# Reshaping a nanobody against a bacterial FMN reductase-like protein

Our target was a bacterial protein containing an NADPH-dependent FMN reductase-like domain. The site combined a stretch of strand with neighbouring helices and loops, and the binder was a nanobody of 120 residues.

Target sequence: MIVLGINGSPRHQGNSSFLMSLFMEEMKKKGHETEVLSAVRLKINPCIGCGHCETKGVCIFDDDFTRIFLPAVIKADILVLSSPVYFYAFPAALKALIDRIQVLWSRKYRLELNEFKGRSRKGVLLAVGATRGKDLFDGLKLTARYFFDAACISYAGDLCYRGIDEKGELEKHPSVHEDVKHLVEDLIQ

Starting nanobody: EVQLVESGGGVVQPGRSLRLSCAASGFKLLLYYMHWVRQAPGKGLEWIGNIFSPANIRYNPSLKSLVTISRDDSTNTLYLQMNSLRAEDTAIYYCARSESYGRSYGFDYWGKGTLVTVSS

Folding the sequences together gives this model.
């Protein structure tokens, strides 16, 4: 299978990036092809709400979303988002990519294209939050559900860690390696 | 305020089927892993299974052929369908919530349970 990871962290080597690396290593051990794109490295325009994709099925912008991100998403059998929690939401760079998936939403719901017929595609959220606030991940989870749905991807699981703040803290977590291993095993069955 | 309320328990004859419900309030079921757990008299807790989404439903291997977990997101209700009930299925059945896949961090909210008695 083709496994695409989208790293939403603006920080180099943060805890959510570590969590992605564990997930991708397990996928590689199972013989799957992996690729990771970093949201902050993609040069894109935010969605401007113009409605062009709702009638044409393509975005007006010819940028890294159109040239790199969207083709990678379309090709993927498993799509993984990794992200810290910023203000109960995804960081801005990742959210800008998420907003641009309106093009696939439009293909699915306005144009009623069946471009993913016969393909089983699964989505996973990997999230890390620094605090222990009530409902810390609810905004990310709800956003991820609509993002995956727009891309014709079944939201198949998530793995979330609260109270993880310091660089390297997740590496010391007593069960993260087993949690990731089991999630991957359940995902590919 | 998070609440989980199980219902549908009672006395049922061996070989019959029973459907339990878990009504959730104060949160949306679709954002969490929802679990069924049971405790037979004098025994420890036994995990039955969980649901994250229609694409991710997991069962205890020893119970997999006997149970089906589902949910209705419009009514925020979790279900457990049990078939071909036996005396050993007599237990208090609980629904429980976990925030994440990880099994080691336990459940943050539990229902009060509903008693199922399988008796001739």
């Amino acid at each position: 299978m083709i496994v695409l990871g989208i790293n939403g962290s603006p920080r180099h080597q943060g805890n959510s990036s570590f969590l992605m690396s564990l997930f991708m290593e397990e996928m590689k051990k199972k013989g799957h092809e992996t690729e990771v794109l970093s949201a902050v490295r993609l040069k894109i325009n935010p969605c401007i709400g113009c409605g062009h994709c709702e009638t044409k099925g393509v975005c007006i912008f010819d940028d890294d979303f159109t040239r790199i991100f969207l083709p990678a998403v379309i090709k993927a059998d498993i799509l993984v988002l990794s992200s810290p929690v910023y203000f109960y939401a995804f960081p801005a760079a990742l959210k800008a990519l998420i907003d641009r998936i309106q093009v696939l939403w439009s293909r699915k719901y306005r144009l009623e294209l069946n471009e993913f017929k016969g393909r089983s595609r699964k989505g996973v959220l990997l999230a890390v939050g620094a605090t222990r606030g009530k409902d810390l991940f609810d905004g990310l989870k709800l956003t991820a559900r609509y993002f995956f749905d727009a891309a014709c991807i079944s939201y198949a699981g998530d793995l979330c860690y609260r109270g993880i703040d310091e660089k390297g803290e997740l590496e010391k977590h007593p069960s993260v390696h087993e949690d990731v291993k089991h999630l991957v095993e359940d995902l590919i069955q | 305020e998070v609440q989980l309320v199980e219902s549908g328990g009672g006395v049922v004859q061996p070989g019959r089927s029973l459907r339990l419900s878990c009504a959730a309030s104060g949160f949306k079921l679709l954002l969490y892993y929802m679990h069924w757990v049971r405790q037979a008299p004098g025994k420890g807790l036994e995990w039955i299974g969980n649901i994250f989404s229609p694409a991710n439903i997991r069962y205890n291997p020893s119970l997999k052929s006997l149970v089906t977990i589902s949910r209705d997101d419009s009514t925020n209700t979790l279900y457990l369908q049990m078939n071909s009930l036996r005396a050993e299925d007599t237990a208090i059945y609980y629904c429980a919530r976990s925030e994440s896949y990880g099994r080691s961090y336990g459940f943050d909210y539990w229902g009060k349970g509903t008693l199922v008695t399988v008796s001739s």

Every structure and outcome here was computed, so any statement about binding reflects the quality of a predicted interface, with no experiment behind it. Numbering runs sequentially along each chain and follows no antibody scheme.

At the start, the nanobody's CDR1 lay against the target helix bearing Asp138, Lys141, Leu142 and Arg145. CDR2 and CDR3 followed the target from Tyr155 to Arg162 and reached the helix carrying Asp186. A script chose the swaps, making each mutant from the best design so far, which we'll call the working design.

## 1. R58K, S100K and S104D

Upon R58K, S100K and S104D, the complex was predicted to form far less readily. Binder Arg58 had made a salt bridge to target Asp186, Ser100 had hydrogen-bonded to the backbone of target Cys160, and Ser104 had grazed target Ser175 and Asp179. The mutant could not be placed reliably. Crowding by Lys100 or repulsion of Asp104 was plausible, but no swap could be singled out, and we kept the starting design.

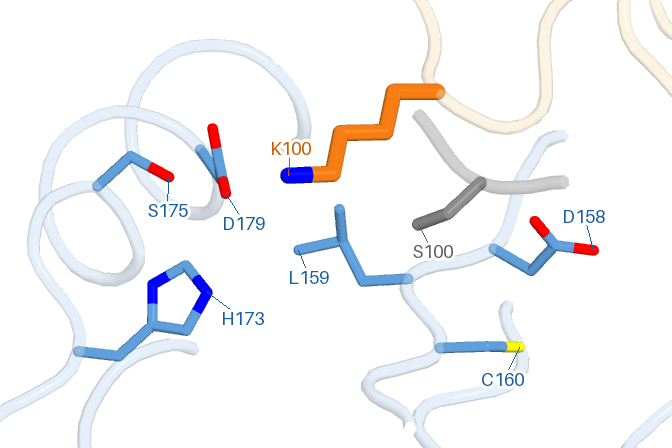
S100K near target Leu159, Cys160 and Asp179, with the old side chain gray, the new one orange and target residues blue. Throughout, dashed lines are the polar contacts of just the one model drawn; a bond that most other predictions lack is treated as absent in the text.

## 2. A55S, E99Q and Y105G

If the binder took on A55S, E99Q and Y105G, its complex was expected to form less readily. Binder Gln99 found new hydrogen bonds to target Lys134 and Lys141 but, being neutral, lost the salt bridge to target Arg162. Gly105 gave up the packing against target Tyr161, and Ser55 that against target Ala156. These losses apparently outweighed the gains, and the swaps were dropped.

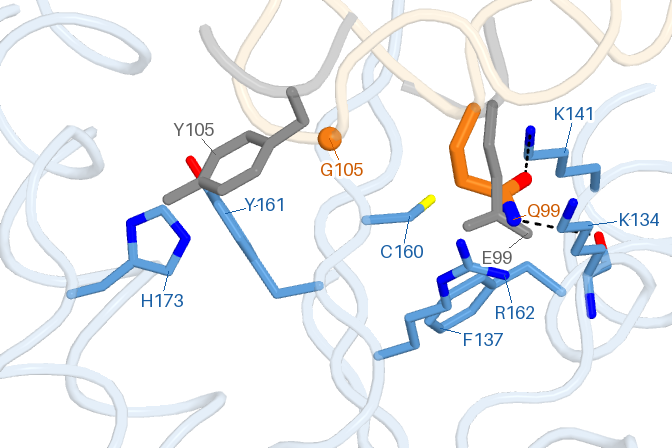
E99Q and Y105G with target Lys134, Lys141, Tyr161 and Arg162.

## 3. L30F

The binder with L30F was a stronger predicted hit than the working design. In CDR1, Leu30 had rested against target Arg145. Phe30 lost a backbone hydrogen bond to that arginine but lay against both it and target Leu142. The broader ring probably covered this helix better, and we carried it forward.

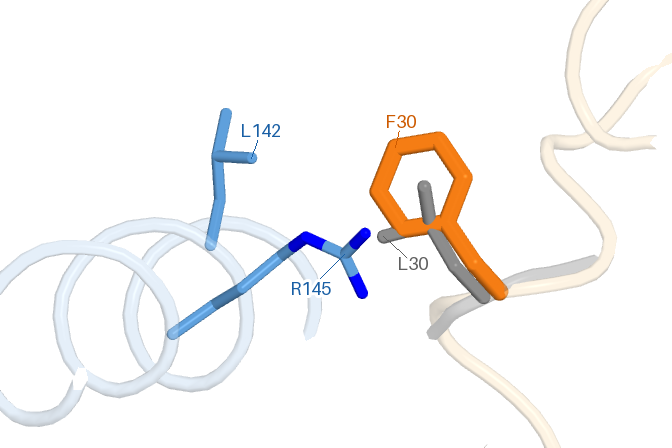
L30F beside target Leu142 and Arg145.

## 4. E99D

For the E99D mutant, the computed verdict was an impaired binder. In CDR3, Asp99 kept the salt bridge to target Arg162 but no longer reached target Phe137, while binder Tyr101 lost its hold on target Asp186. Charge alone seemed insufficient with a side chain one carbon shorter, so Glu99 stayed.

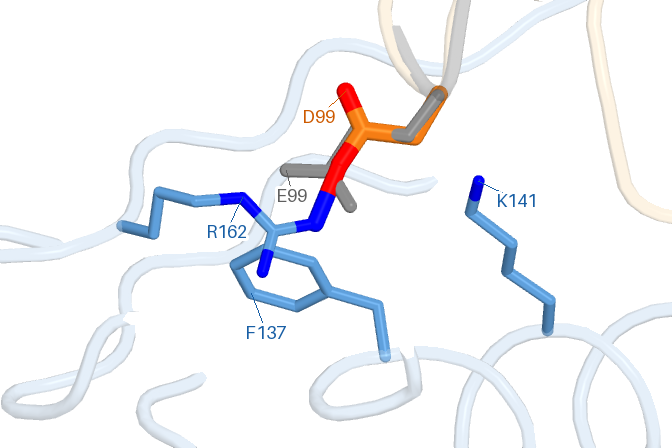
E99D among target Phe137, Lys141 and Arg162.

## 5. E99M, Y101S and S104L

Following E99M, Y101S and S104L, predicted binding was sharply reduced. The swaps removed the charge paired with target Arg162, the ring lying against target His182, Leu183 and Asp186, and a hydroxyl that by now bonded to target Ser175 and Asp179. With no trustworthy model of the complex, we could not apportion the damage, and none was kept.

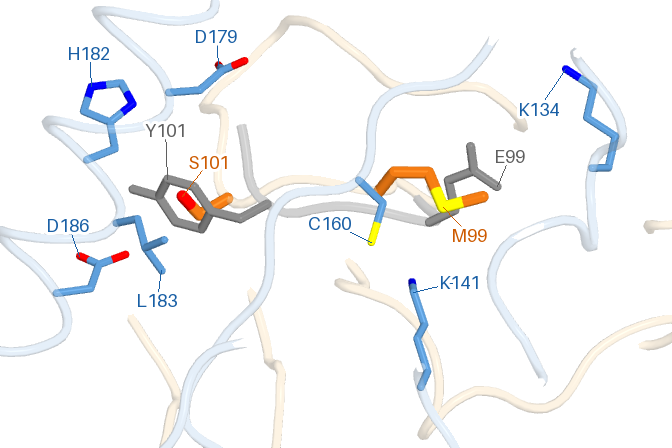
Y101S and E99M with target Lys141, His182, Leu183 and Asp186.

## 6. F52M

Upon F52M, the modelled complex formed about as readily. In CDR2, Met52 preserved the phenylalanine's contacts with target Tyr155, Ala156 and Gly157, though not Asp158. A flexible nonpolar chain seemed an adequate substitute for the ring, but the working design stayed as it was.

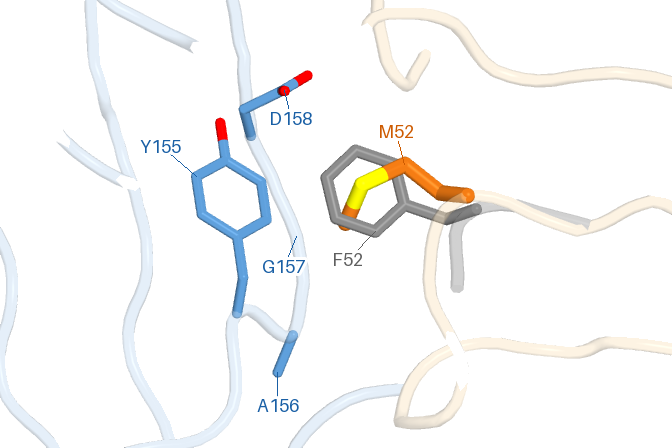
F52M along target Tyr155, Ala156, Gly157 and Asp158.

## 7. F52M, A55V and S98A

If the binder underwent F52M, A55V and S98A together, its complex was predicted to form more readily. Binder Ala55 had by now only brushed target Ser154, whereas Val55 settled against both Ser154 and Ala156. Binder Arg103 also gained a salt bridge to target Glu185, while position 98 made no lasting contact before or after. Since F52M alone had been neutral, valine's added bulk was an attractive explanation, though it was never isolated. All three swaps went forward.

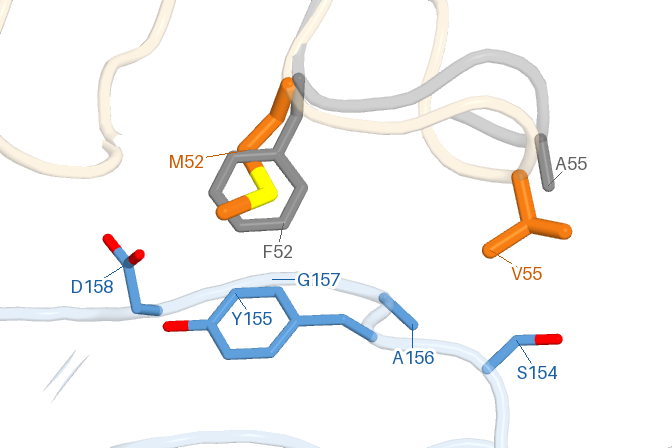
F52M and A55V beside target Ser154, Tyr155, Ala156 and Gly157.

## 8. S53D and Y101L

The binder with S53D and Y101L was a far weaker predicted hit. Binder Ser53 had hydrogen-bonded to the backbone of target Tyr155, and Tyr101 had linked target Asp158 with the helix around Leu183. No dependable arrangement emerged for the mutant. Aspartate cannot donate a hydrogen bond as serine does, which may have mattered, but either swap could have been responsible. Both were discarded.

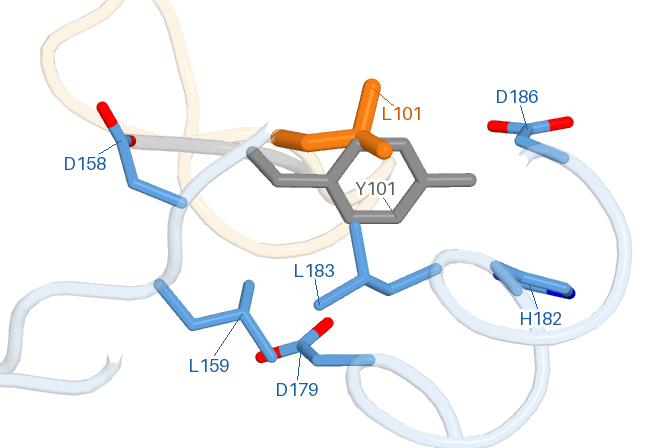
Y101L near target Asp158, His182, Leu183 and Asp186.

## 9. F30R, S53F and Y101R

For F30R, S53F and Y101R, the predicted verdict was a severely impaired binder. Its position on the target was again uncertain, so we could only reason from the old contacts. Binder Arg30 would bring positive charge toward target Arg145, Phe53 would put a bulky ring where a hydroxyl had met target Tyr155, and Arg101 would replace the ring against target Leu183. We kept the working design.

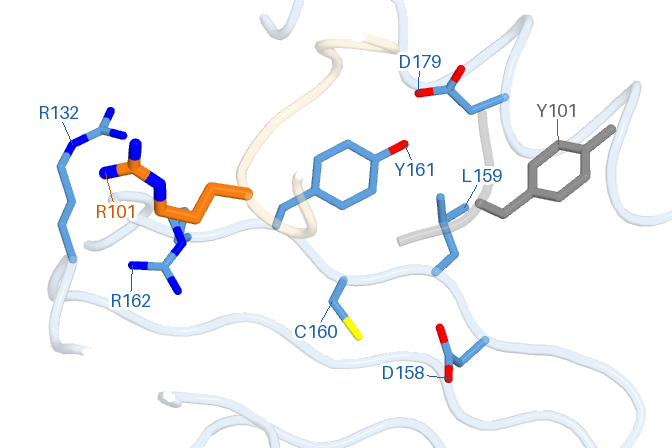
Y101R, with the mutant laid onto the earlier design's pose, near target Asp158, Cys160, Arg162 and Asp179.

## 10. V55S and E99L

Following V55S and E99L, computed binding was greatly reduced. Binder Ser55 let go of target Ser154 and Ala156. Leu99 still touched target Phe137 and Arg162 but could form no salt bridge, and the bridges from binder Asp73 to target Arg145 and binder Arg103 to target Glu185 also vanished. As in mutant 2, lost packing at 55 and lost charge at 99 were both suspects, and neither swap survived.

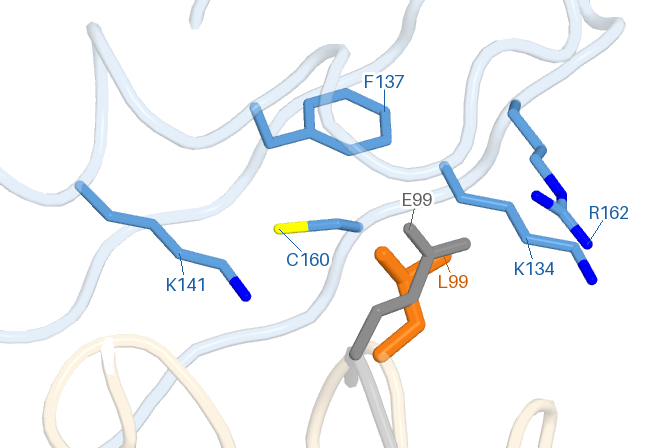
E99L among target Phe137, Lys141 and Arg162.

## 11. N56S and Y101S

Upon N56S and Y101S, the complex was predicted to form more readily. Binder Ser56 kept the hydrogen bond to the backbone of target Ala156. Ser101 gave up the tyrosine's helix contacts, yet retained its backbone pairing with target Asp158 and added a side-chain hydrogen bond to that same backbone. Binder Ser100 now nestled against target Asp158 and Leu159, and Phe30 regained the backbone bond to target Arg145, although binder Asp73 and Arg103 lost salt bridges.

A closer fit along the strand may have repaid those losses, and both swaps went forward. Recall that Y101S was also in mutant 5, whose setback now seemed more likely to involve its other swaps or its different background.

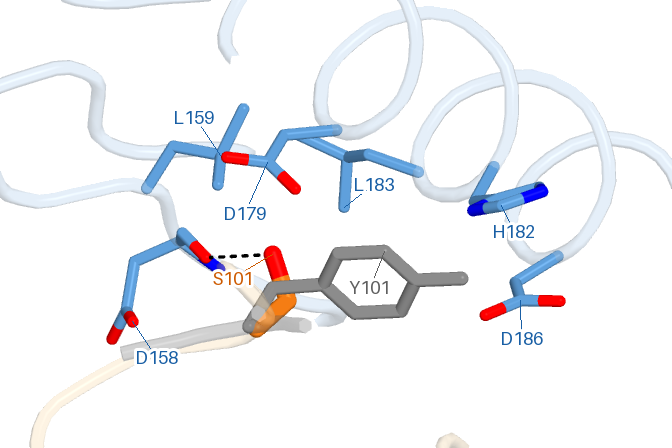
Y101S with target Asp158, Leu159, His182 and Asp186.

## 12. M52F

If the binder reverted through M52F, its complex was expected to form about as readily. Binder Phe52 spread along target Tyr155 to Asp158, where Met52 had leaned only on Tyr155, but binder positions 30 and 52 lost their backbone hydrogen bonds to target Arg145. The changes apparently cancelled, and Met52 remained.

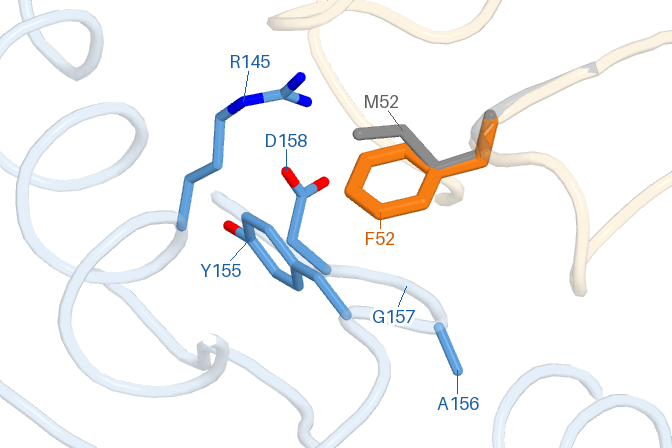
M52F beside target Arg145 and Tyr155 through Asp158.

## 13. S56T and R58H

The binder with S56T and R58H was a much weaker predicted hit. Binder Thr56 still bonded to the backbone of target Ala156. His58 still touched target Asp186 but, shorter than arginine and mostly uncharged, made no salt bridge. That loss was the likelier cause, although threonine's extra methyl could not be cleared. We kept neither.

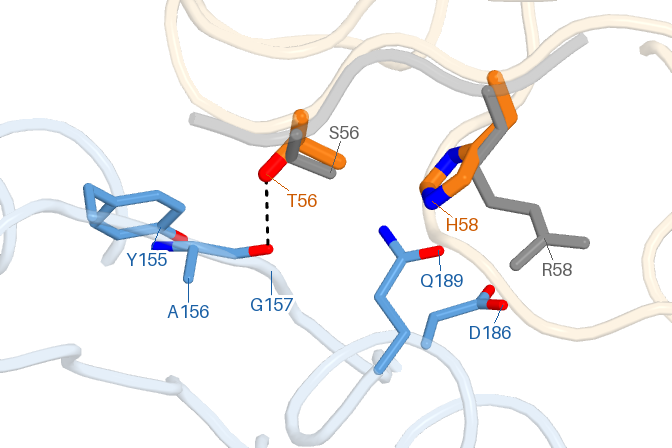
R58H and S56T with target Ala156, Asp186 and Gln189.

## 14. S100G

For S100G, the modelled verdict was an impaired binder. Binder Ser100 had fitted against target Asp158, Leu159 and Cys160, hydrogen-bonding to the cysteine's backbone, and glycine held none of this. Its neighbours shifted too: despite some new contacts nearby, Glu99 lost target Phe137 and Lys141, and Ser101 lost its backbone pairing with target Asp158. The serine probably steadied this part of CDR3, and it stayed.

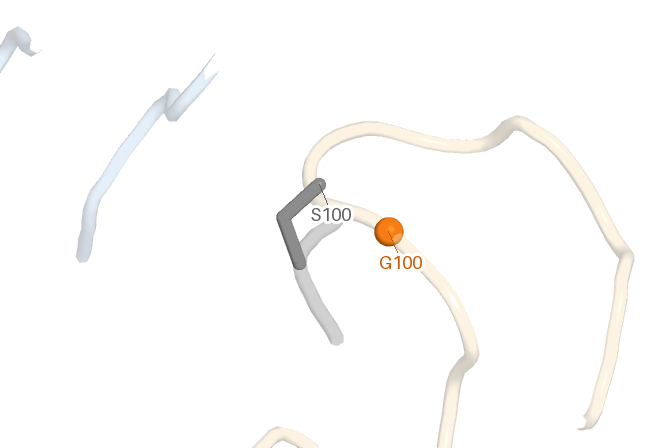
S100G, with the old binder laid onto the new pose and no target residue close enough to be drawn.

## 15. E99D

Following E99D, now in the updated working design, predicted binding was reduced. Binder Asp99 again kept the salt bridge to target Arg162, but it lost target Phe137 and Lys141, and binder Ser100 loosened from the strand. Seeing this swap fall short in two backgrounds strengthened the inference that glutamate's length mattered, and Glu99 was retained.

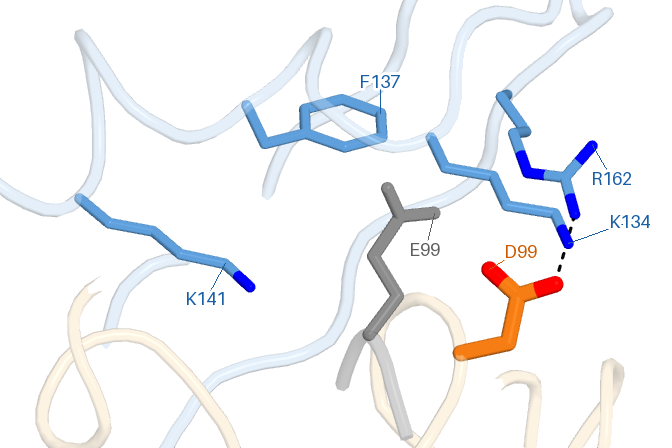
E99D with target Lys134, Phe137, Lys141 and Arg162.

## What this target wants from a binder

The best design overall was mutant 11, carrying L30F, F52M, A55V, N56S, S98A and Y101S. Its interface was confidently modelled, and its predicted binding was far better than at the start.

Final nanobody: EVQLVESGGGVVQPGRSLRLSCAASGFKLFLYYMHWVRQAPGKGLEWIGNIMSPVSIRYNPSLKSLVTISRDDSTNTLYLQMNSLRAEDTAIYYCARAESSGRSYGFDYWGKGTLVTVSS

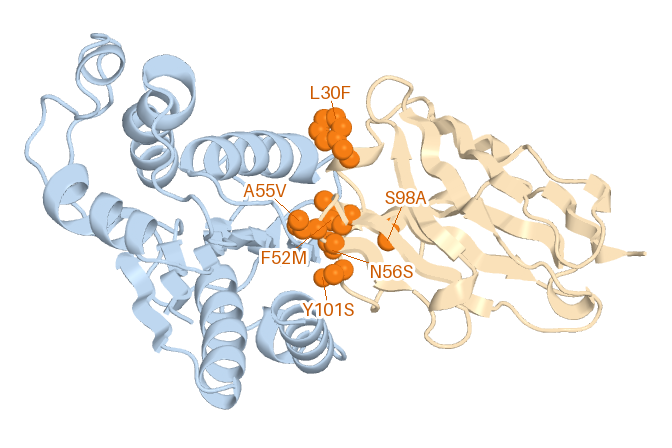
The whole final complex, with the target pale blue, the binder pale orange and side chains that differ from the start as orange spheres.

So what did the predictions favor? First, they favored hydrogen bonds to the target's backbone from Tyr155 to Cys160, supplied by binder Tyr33 and small serines at 53, 56, 100 and 101. Of these, only Ser100 was tested alone.

Second, they favored nonpolar packing: binder Phe30 over target Leu142 and Arg145, probably Val55 against target Ser154 and Ala156, and either methionine or phenylalanine at binder position 52. Binder Leu31 and Tyr32 also held the helix around target Asp138, but were never varied.

Third, they favored charges with enough reach, namely binder Glu99 for target Arg162 and, less certainly, binder Arg58 for target Asp186.

The clearest things to avoid in the binder were shortening Glu99 and replacing Ser100 with glycine. Combinations that neutralized Glu99, replaced Arg58 or Ser53, or put serine at 55 were also consistently disfavored.